Mutating a minibinder against a Spirochaetales MarR family regulator

The target is a MarR family transcriptional regulator from Spirochaetales: MKNELHNELLHSLFMLKKFTHTFRPAVPPKEDEMSLVSFTLLYYIKEHKGDLSGEKIRNALSVTKPAVSQMLAVLEKKGFLTREINKENRRCIVLSLTEKGTRFIEKTEKETEKRLAGIISRFGKNETRSLITLINRFLAITEER

The starting binder is: GKPTEEEVEEYFFIARNPELADEGLDIFLEYGEYLSDEDREKLFAAVYLSYLALVIYYLVVYA

Structure prediction before any mutation:
Amino acid sequence: MKNELHNELLHSLFMLKKFTHTFRPAVPPKEDEMSLVSFTLLYYIKEHKGDLSGEKIRNALSVTKPAVSQMLAVLEKKGFLTREINKENRRCIVLSLTEKGTRFIEKTEKETEKRLAGIISRFGKNETRSLITLINRFLAITEER
Amino acid sequence: GKPTEEEVEEYFFIARNPELADEGLDIFLEYGEYLSDEDREKLFAAVYLSYLALVIYYLVVYA
């Protein structure tokens, strides 16, 4: 039983991997295309404005301090966000979306909602909610590293 | 041999980045046996979740 469940998890992982390779773009992303991680960072900033430290960002995205710095620098150079050191707590960064960043996230959210609506309808609202709950429980396993 | 804490931190950095999911899986398969049971389980979960994030992203972008 235990080995069977481990094998089922491993099999499902390889099925997920196979799926990503089936749909992976053959060409590099265009300049106006945003990576998943960068989009997630901008979305996180939108939801947590004014309460962001480098440590909170690293924990939320599970990335190293240099990787966070690099991503922030790229997004700032592209005009999606601004950053400053918090004058009251120098260990924290004050991050804000620019007007360009805000419009991009809002447009992407609208497009994402449209594209997901059909999948959620076929999969089921209750099933989707259950999936989210299970994903969050699985995520909790990884958060203490 | 057994990896250092700095090396383990690098493994998790890679595994938790969905854009590096293939690299994370390679690390899990090659080095996972040298980790504690707890770290091995956490690394597997991180790799799994990275692929799941990619699947969801591609469904959003290309579906």

All structures and effects described here come from computation, not from experiment.

Round 1. The A45->D variant's predicted affinity seems lower than that of the parent sequence, the best design so far. A45, on the binder's third helix, rests against target F138, and with aspartate there the model finds no reliable pose. Burying a charge against an aromatic ring means stripping away its water with little in return, which is the probable cost.

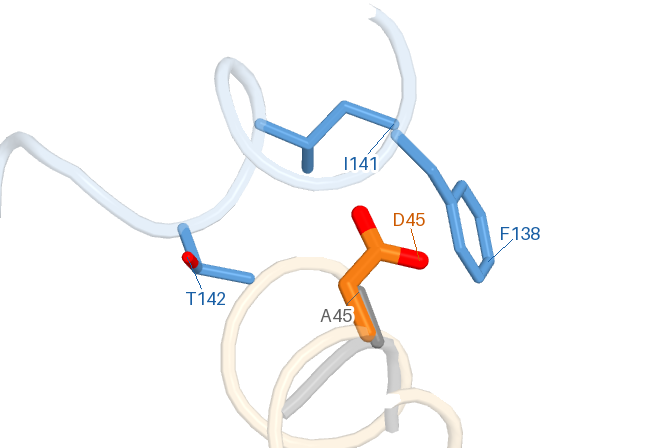
A45->D laid onto the parent's pose near target F138, I141 and T142, with the old side chain gray, the new one orange and target residues blue. Only one of the repeated predictions is pictured each time, with dashes for its possible hydrogen bonds; the text counts only contacts that most of the models share.

Round 2. R16->E/V61->E is likely a setback for predicted binding. In the parent, binder R16 touches target S62 and hydrogen bonds to the backbone of T142, while binder V61 uses its backbone to bond with target R115. The variant cannot be placed with confidence. Glutamate cannot donate a hydrogen bond as arginine does, but either mutation could be responsible.

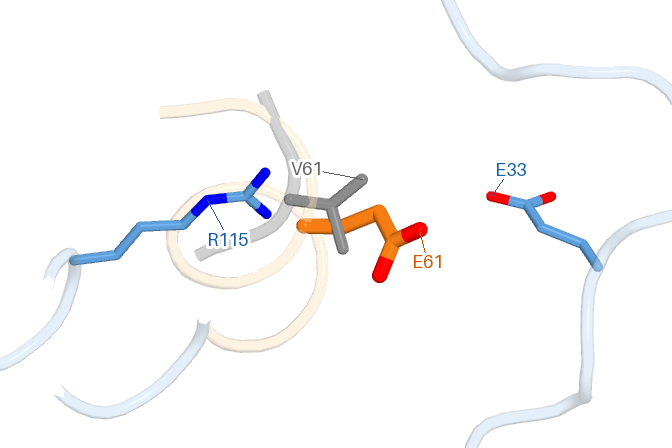
V61->E with target E33 and R115.

Round 3. As I read the prediction, L20->A is a non-event for binding. Neither side chain at this binder loop position makes steady contact with the target. Elsewhere, binder E9 gains a salt bridge to target R145 and binder Y62 engages target E33, without shifting the outcome. The parent stays.

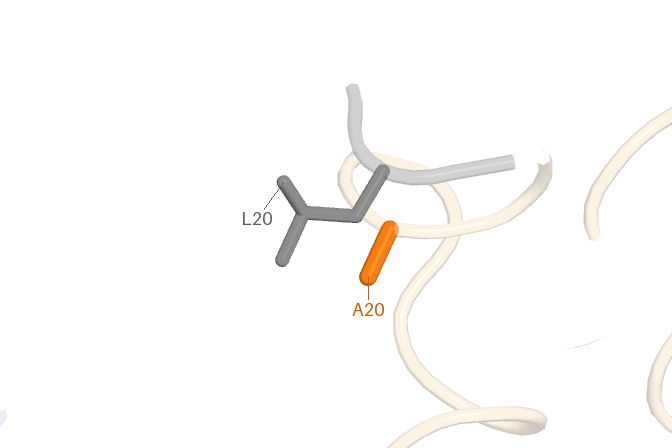
L20->A, with no target residue near enough to draw.

Round 4. Once V8->I/E19->R is in the sequence, affinity is expected to be about unchanged. V8, on the binder's first helix, only grazes target R145, and isoleucine makes no steady contact. In the following loop, arginine keeps E19's hydrogen bond to target S35 but gives up its packing on V37. Reversing the charge seems tolerable here, perhaps because that bond survives.

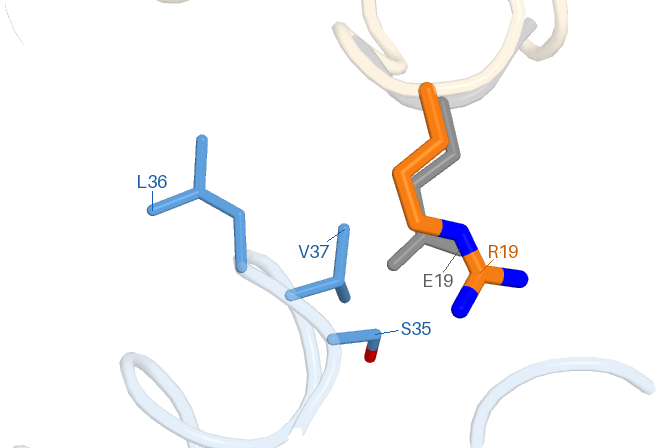
E19->R with target S35, L36 and V37.

Round 5. Swapped into the parent sequence, L49->E impairs modelled binding. The leucine projects from the third helix onto target F138 and L139, and the glutamate variant has no dependable pose. As with its neighbor A45, the likely trouble is an acid forced against a greasy surface.

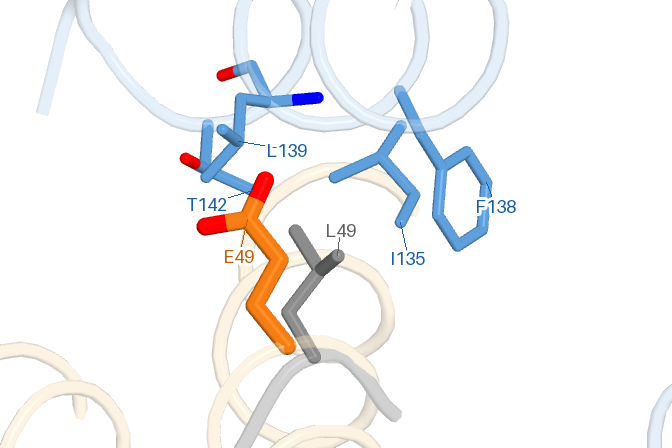
L49->E laid onto the parent's pose near target I135, F138, L139 and T142.

Round 6. The L25->V/V60->N variant appears to have lower predicted affinity than the parent. L25, on the binder's second helix, lies against target F14 and K17. V60, late in the third helix, packs against target T112 and L116 and bonds through its backbone to R115. The model cannot settle on a pose for the variant. Valine shortens one hydrophobic contact and asparagine makes the other polar, and their effects cannot be separated.

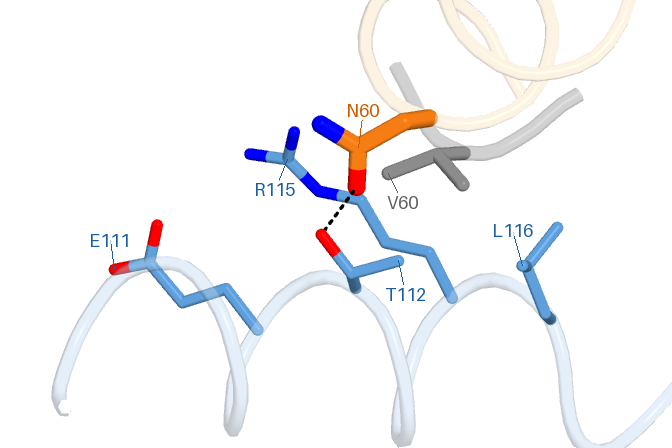
V60->N with target E111, T112, R115 and L116.

Round 7. A63->L is likely a wash in the model. The binder's terminal alanine has no steady partner, whereas leucine reaches target F23, and binder F13 picks up target S62. A new hydrophobic contact at a chain end may be too mobile to be worth much, and the parent is kept.

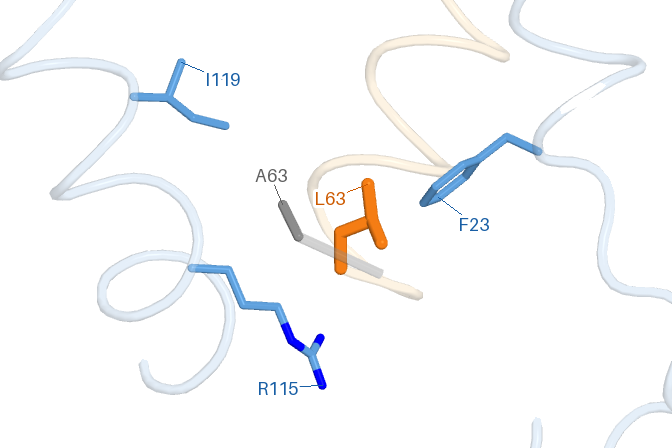
A63->L with target F23, R115 and I119.

Round 8. The way I see it, Y48->F makes no real difference to predicted binding. Y48 sits mid-way along the third helix among target L9, S12, L13, L16 and F138. Phenylalanine keeps all that packing but lacks the hydroxyl that bonds to S12, and binder F13 again touches target S62. Removing a single group like this is an informative test, and it suggests that the ring matters more than the hydrogen bond.

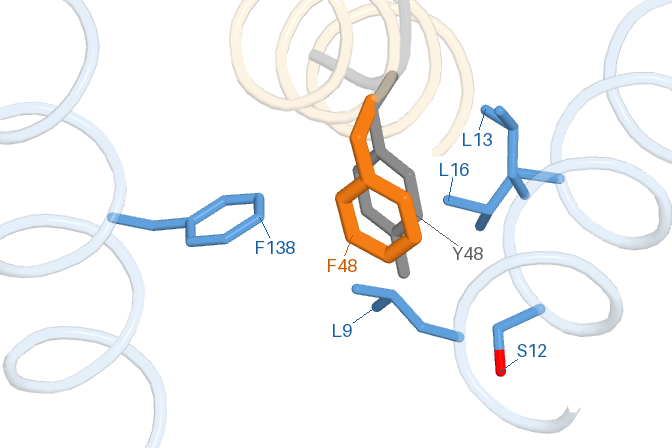
Y48->F with target L9, S12, L13, L16 and F138.

Round 9. With L52->Q in the sequence, computed affinity is lower. One helical turn beyond Y48, the leucine fits against target L16 and I135, and the glutamine variant yields no trustworthy pose. Glutamine is similar in size and uncharged, so polarity alone seems enough to upset this site.

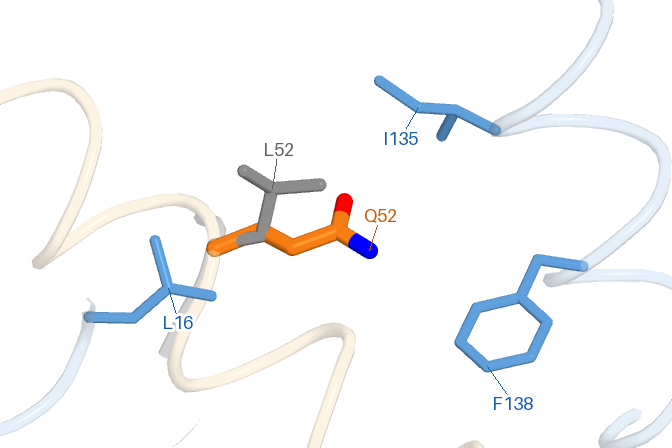
L52->Q laid onto the parent's pose near target L16, I135 and F138.

Round 10. Swapped into the parent, V60->A boosts predicted binding. Alanine keeps the packing on target T112 and L116 and the backbone bond to R115, so the contacts do not explain the gain. It may fit a tight space more easily, and it also favors a helix more than the branched valine does. This variant becomes the parent sequence.

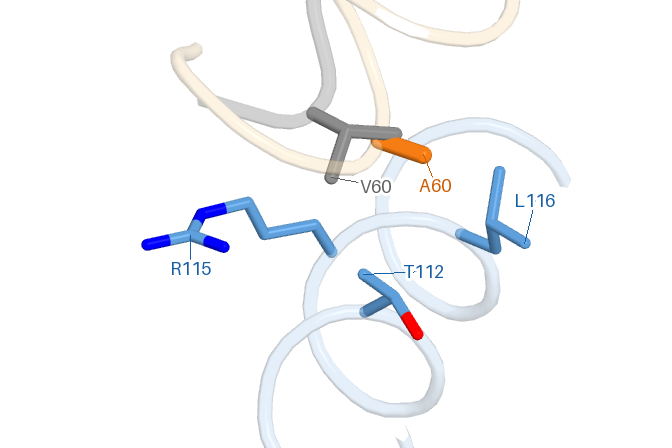
V60->A with target T112, R115 and L116.

Round 11. Seemingly, the E38->K variant's modelled affinity matches the parent's. E38, early in the third helix, lies near the like-charged target E144. Lysine removes that repulsion, touches target E144 and R145, and bonds to the R145 backbone. However, binder F12 and D39 lose their hold on R145, and binder F13 leaves target V63. The gains and losses may cancel, and E38 stays.

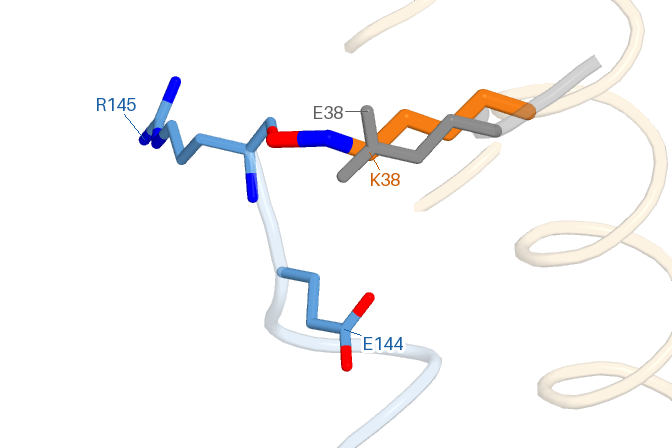
E38->K with target E144 and R145.

Round 12. F13->Q is likely neutral for predicted binding. The phenylalanine, on the binder's first helix, covers the target loop of S62, V63 and T64. Glutamine makes no steady contact, and binder E19 also loses a bond to the backbone of target L36. The ring apparently contributes little, though the parent retains it.

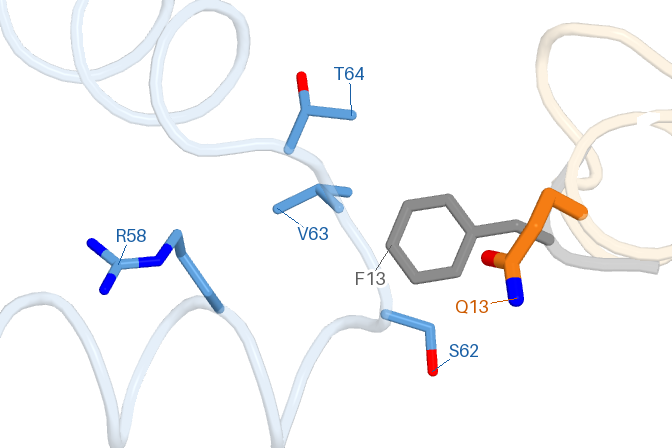
F13->Q with target R58, S62, V63 and T64.

Round 13. To my eye, A60->S is a large loss for predicted binding. Alanine nestles against target T112 and L116 with its backbone bonded to R115, but the serine variant has no convincing pose. Serine is smaller than the valine tolerated here earlier, so bulk is an unlikely cause. More plausibly its hydroxyl suits the site poorly, or it loosens the end of the helix.

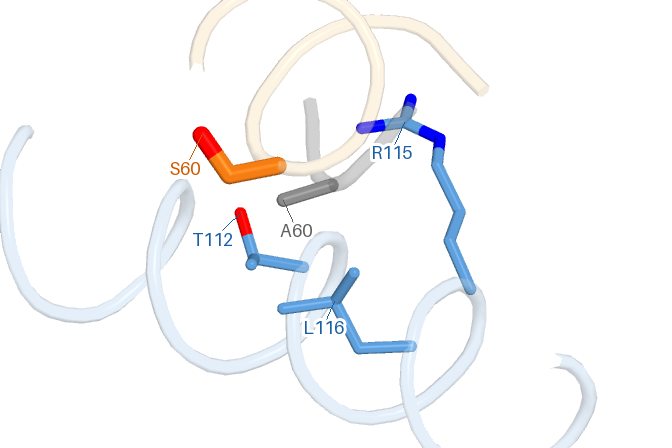
A60->S with target T112, R115 and L116.

Round 14. Once E41->Y/A53->F is in place, affinity is expected to drop. Both are on the third helix, where position 41 makes no steady target contact before or after. A53 just brushes target L36, and phenylalanine packs against it, as binder E19 now does too. Meanwhile binder P18 loses L36, binder Y57 loses its bond to the backbone of target M34, and binder K42 leaves target R145. The new ring may crowd its neighbors, although the tyrosine cannot be ruled out.

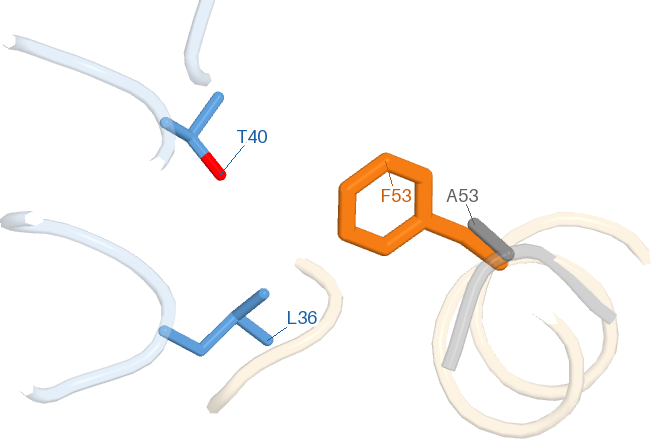
A53->F with target L36 and T40.

Round 15. Introduced into the parent, P18->Q severely impairs modelled binding. The proline sits in the loop between the binder's first two helices, against target L36, and without it the model cannot place the binder reliably. Proline offers both a nonpolar surface and a constrained backbone, and glutamine probably forfeits both advantages.

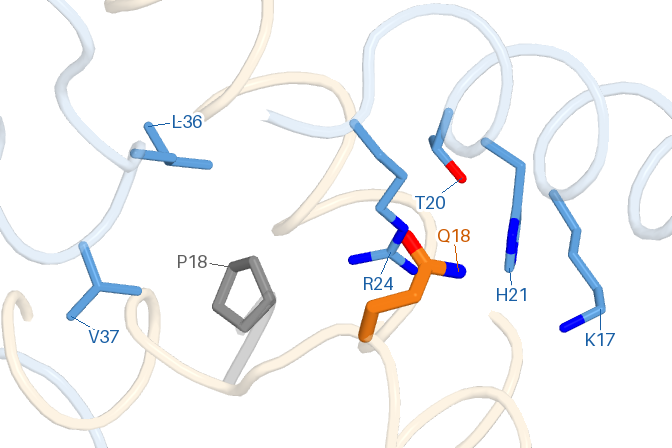
P18->Q laid onto the parent's pose near target K17, T20, H21, R24, L36 and V37.

Round 16. The Y58->K variant's predicted affinity appears higher than the parent's. Y58, late in the third helix, packs on target T20 and F23. Lysine preserves those contacts and adds a salt bridge to target E33. Nearby, binder A60 trades packing on target T112 for a backbone bond to it and binder V61 reaches target T108, while farther off binder K42 leaves target R145. Lysine probably suits this spot because its hydrocarbon stem can pack while its tip pairs with the acid. The mutation is carried forward.

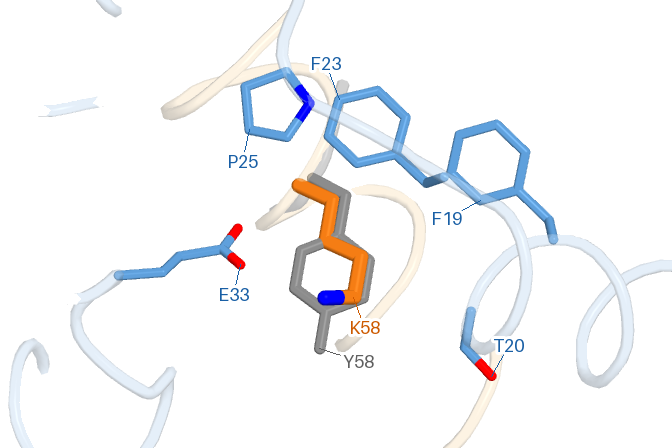
Y58->K with target F19, T20, F23, P25 and E33.

Round 17. E19->D/V47->I is likely an improvement in predicted binding. In the current parent, E19 bonds to the backbone of target L36 and V37 and packs on V37. The shorter aspartate does the same and also bonds to target S35. On the third helix, valine and isoleucine alike only skim target L13. The fuller hydrogen bonding is a tempting explanation, but neither mutation is tested alone, and both enter the parent sequence.

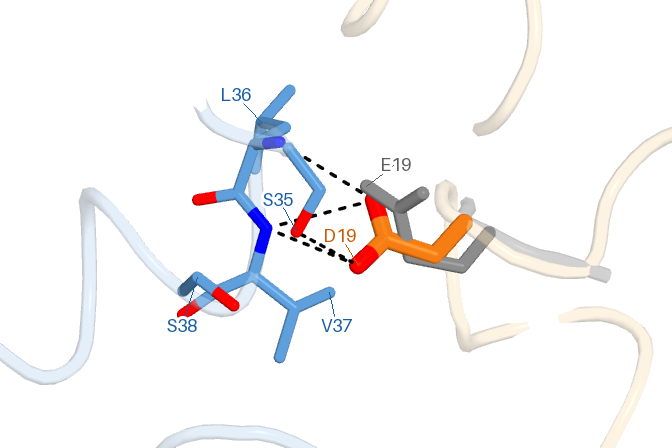
E19->D with target S35, L36, V37 and S38.

Round 18. As I see it, F13->Q on this newer parent leaves predicted binding much as it was. The phenylalanine lies on target V63 and T64, whereas glutamine only just reaches T64. Agreement with round 12 strengthens the case that this contact is peripheral. The parent is unchanged.

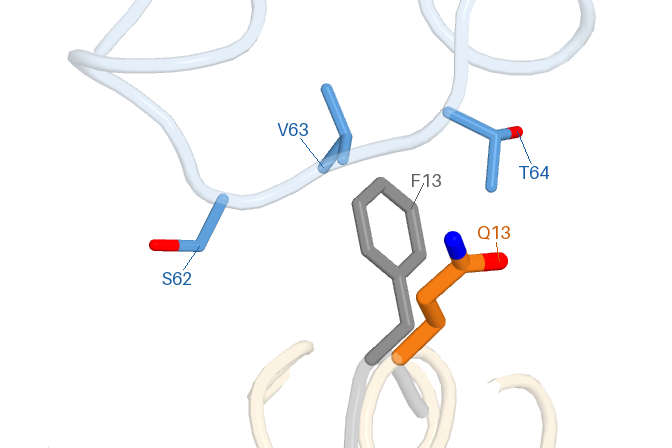
F13->Q with target S62, V63 and T64.

Round 19. With N17->V/D19->I in the binder's loop, computed affinity is far lower. N17 grazes target V37, while valine packs on target V63. Isoleucine still touches V37 but cannot make D19's hydrogen bonds to target S35 and the backbone of L36 and V37. Binder L25, A45 and Y57 also lose packing on target F14, I141 and M34, respectively. Glutamate, arginine and aspartate all offer hydrogen bonds at position 19, so their absence is a plausible cause, though the valine may share the blame.

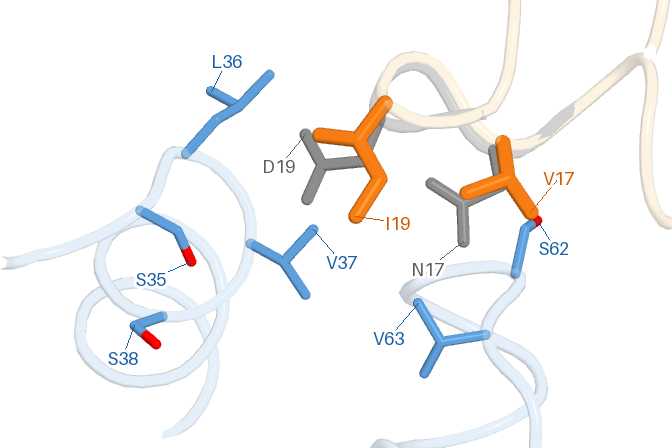
N17->V/D19->I with target S35, L36, V37, S38, S62 and V63.

The best design is the one from round 17, carrying E19->D/V47->I/Y58->K/V60->A. It is predicted to bind far better than the starting binder, with a confidently modelled interface: GKPTEEEVEEYFFIARNPDLADEGLDIFLEYGEYLSDEDREKLFAAIYLSYLALVIYKLAVYA

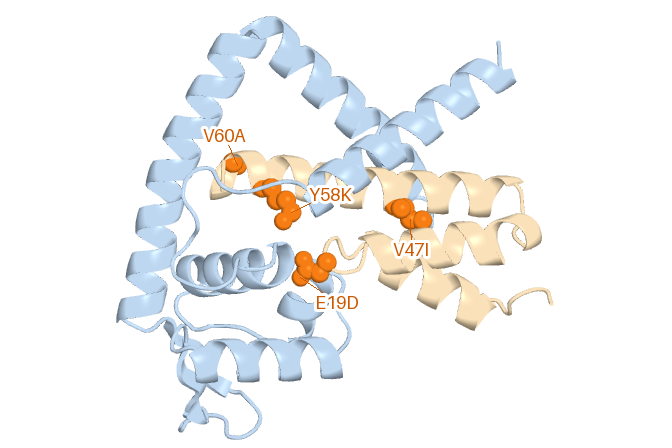
The final complex, with the target pale blue, the binder pale orange and side chains that differ from the start as orange spheres.

The predictions favor a binder whose third helix presents a hydrophobic face to target L9, L13, L16, F19, I135, F138 and L139. Binder F44, A45, Y48, L49, Y51, L52 and V55 form that face. Keep positions 45, 49 and 52 nonpolar, and keep an aromatic ring at 48, where the hydroxyl looks optional. Position 60, by target T112 and L116, does best with small, nonpolar alanine, and position 58 with a lysine that packs on target T20 and F23 while reaching E33.

Against target S35, L36 and V37, the predictions favor proline at binder position 18 and a hydrogen-bonding side chain at 19, aspartate in the best design. Positions 13, 20, 38 and 63 appear forgiving. Avoid acids or amides in the hydrophobic face, serine at 60 and glutamine at 18. On the weaker evidence of paired mutations, also be wary of bulk at 53, hydrophobic replacements at 17 and 19, and acids at 16 and 61.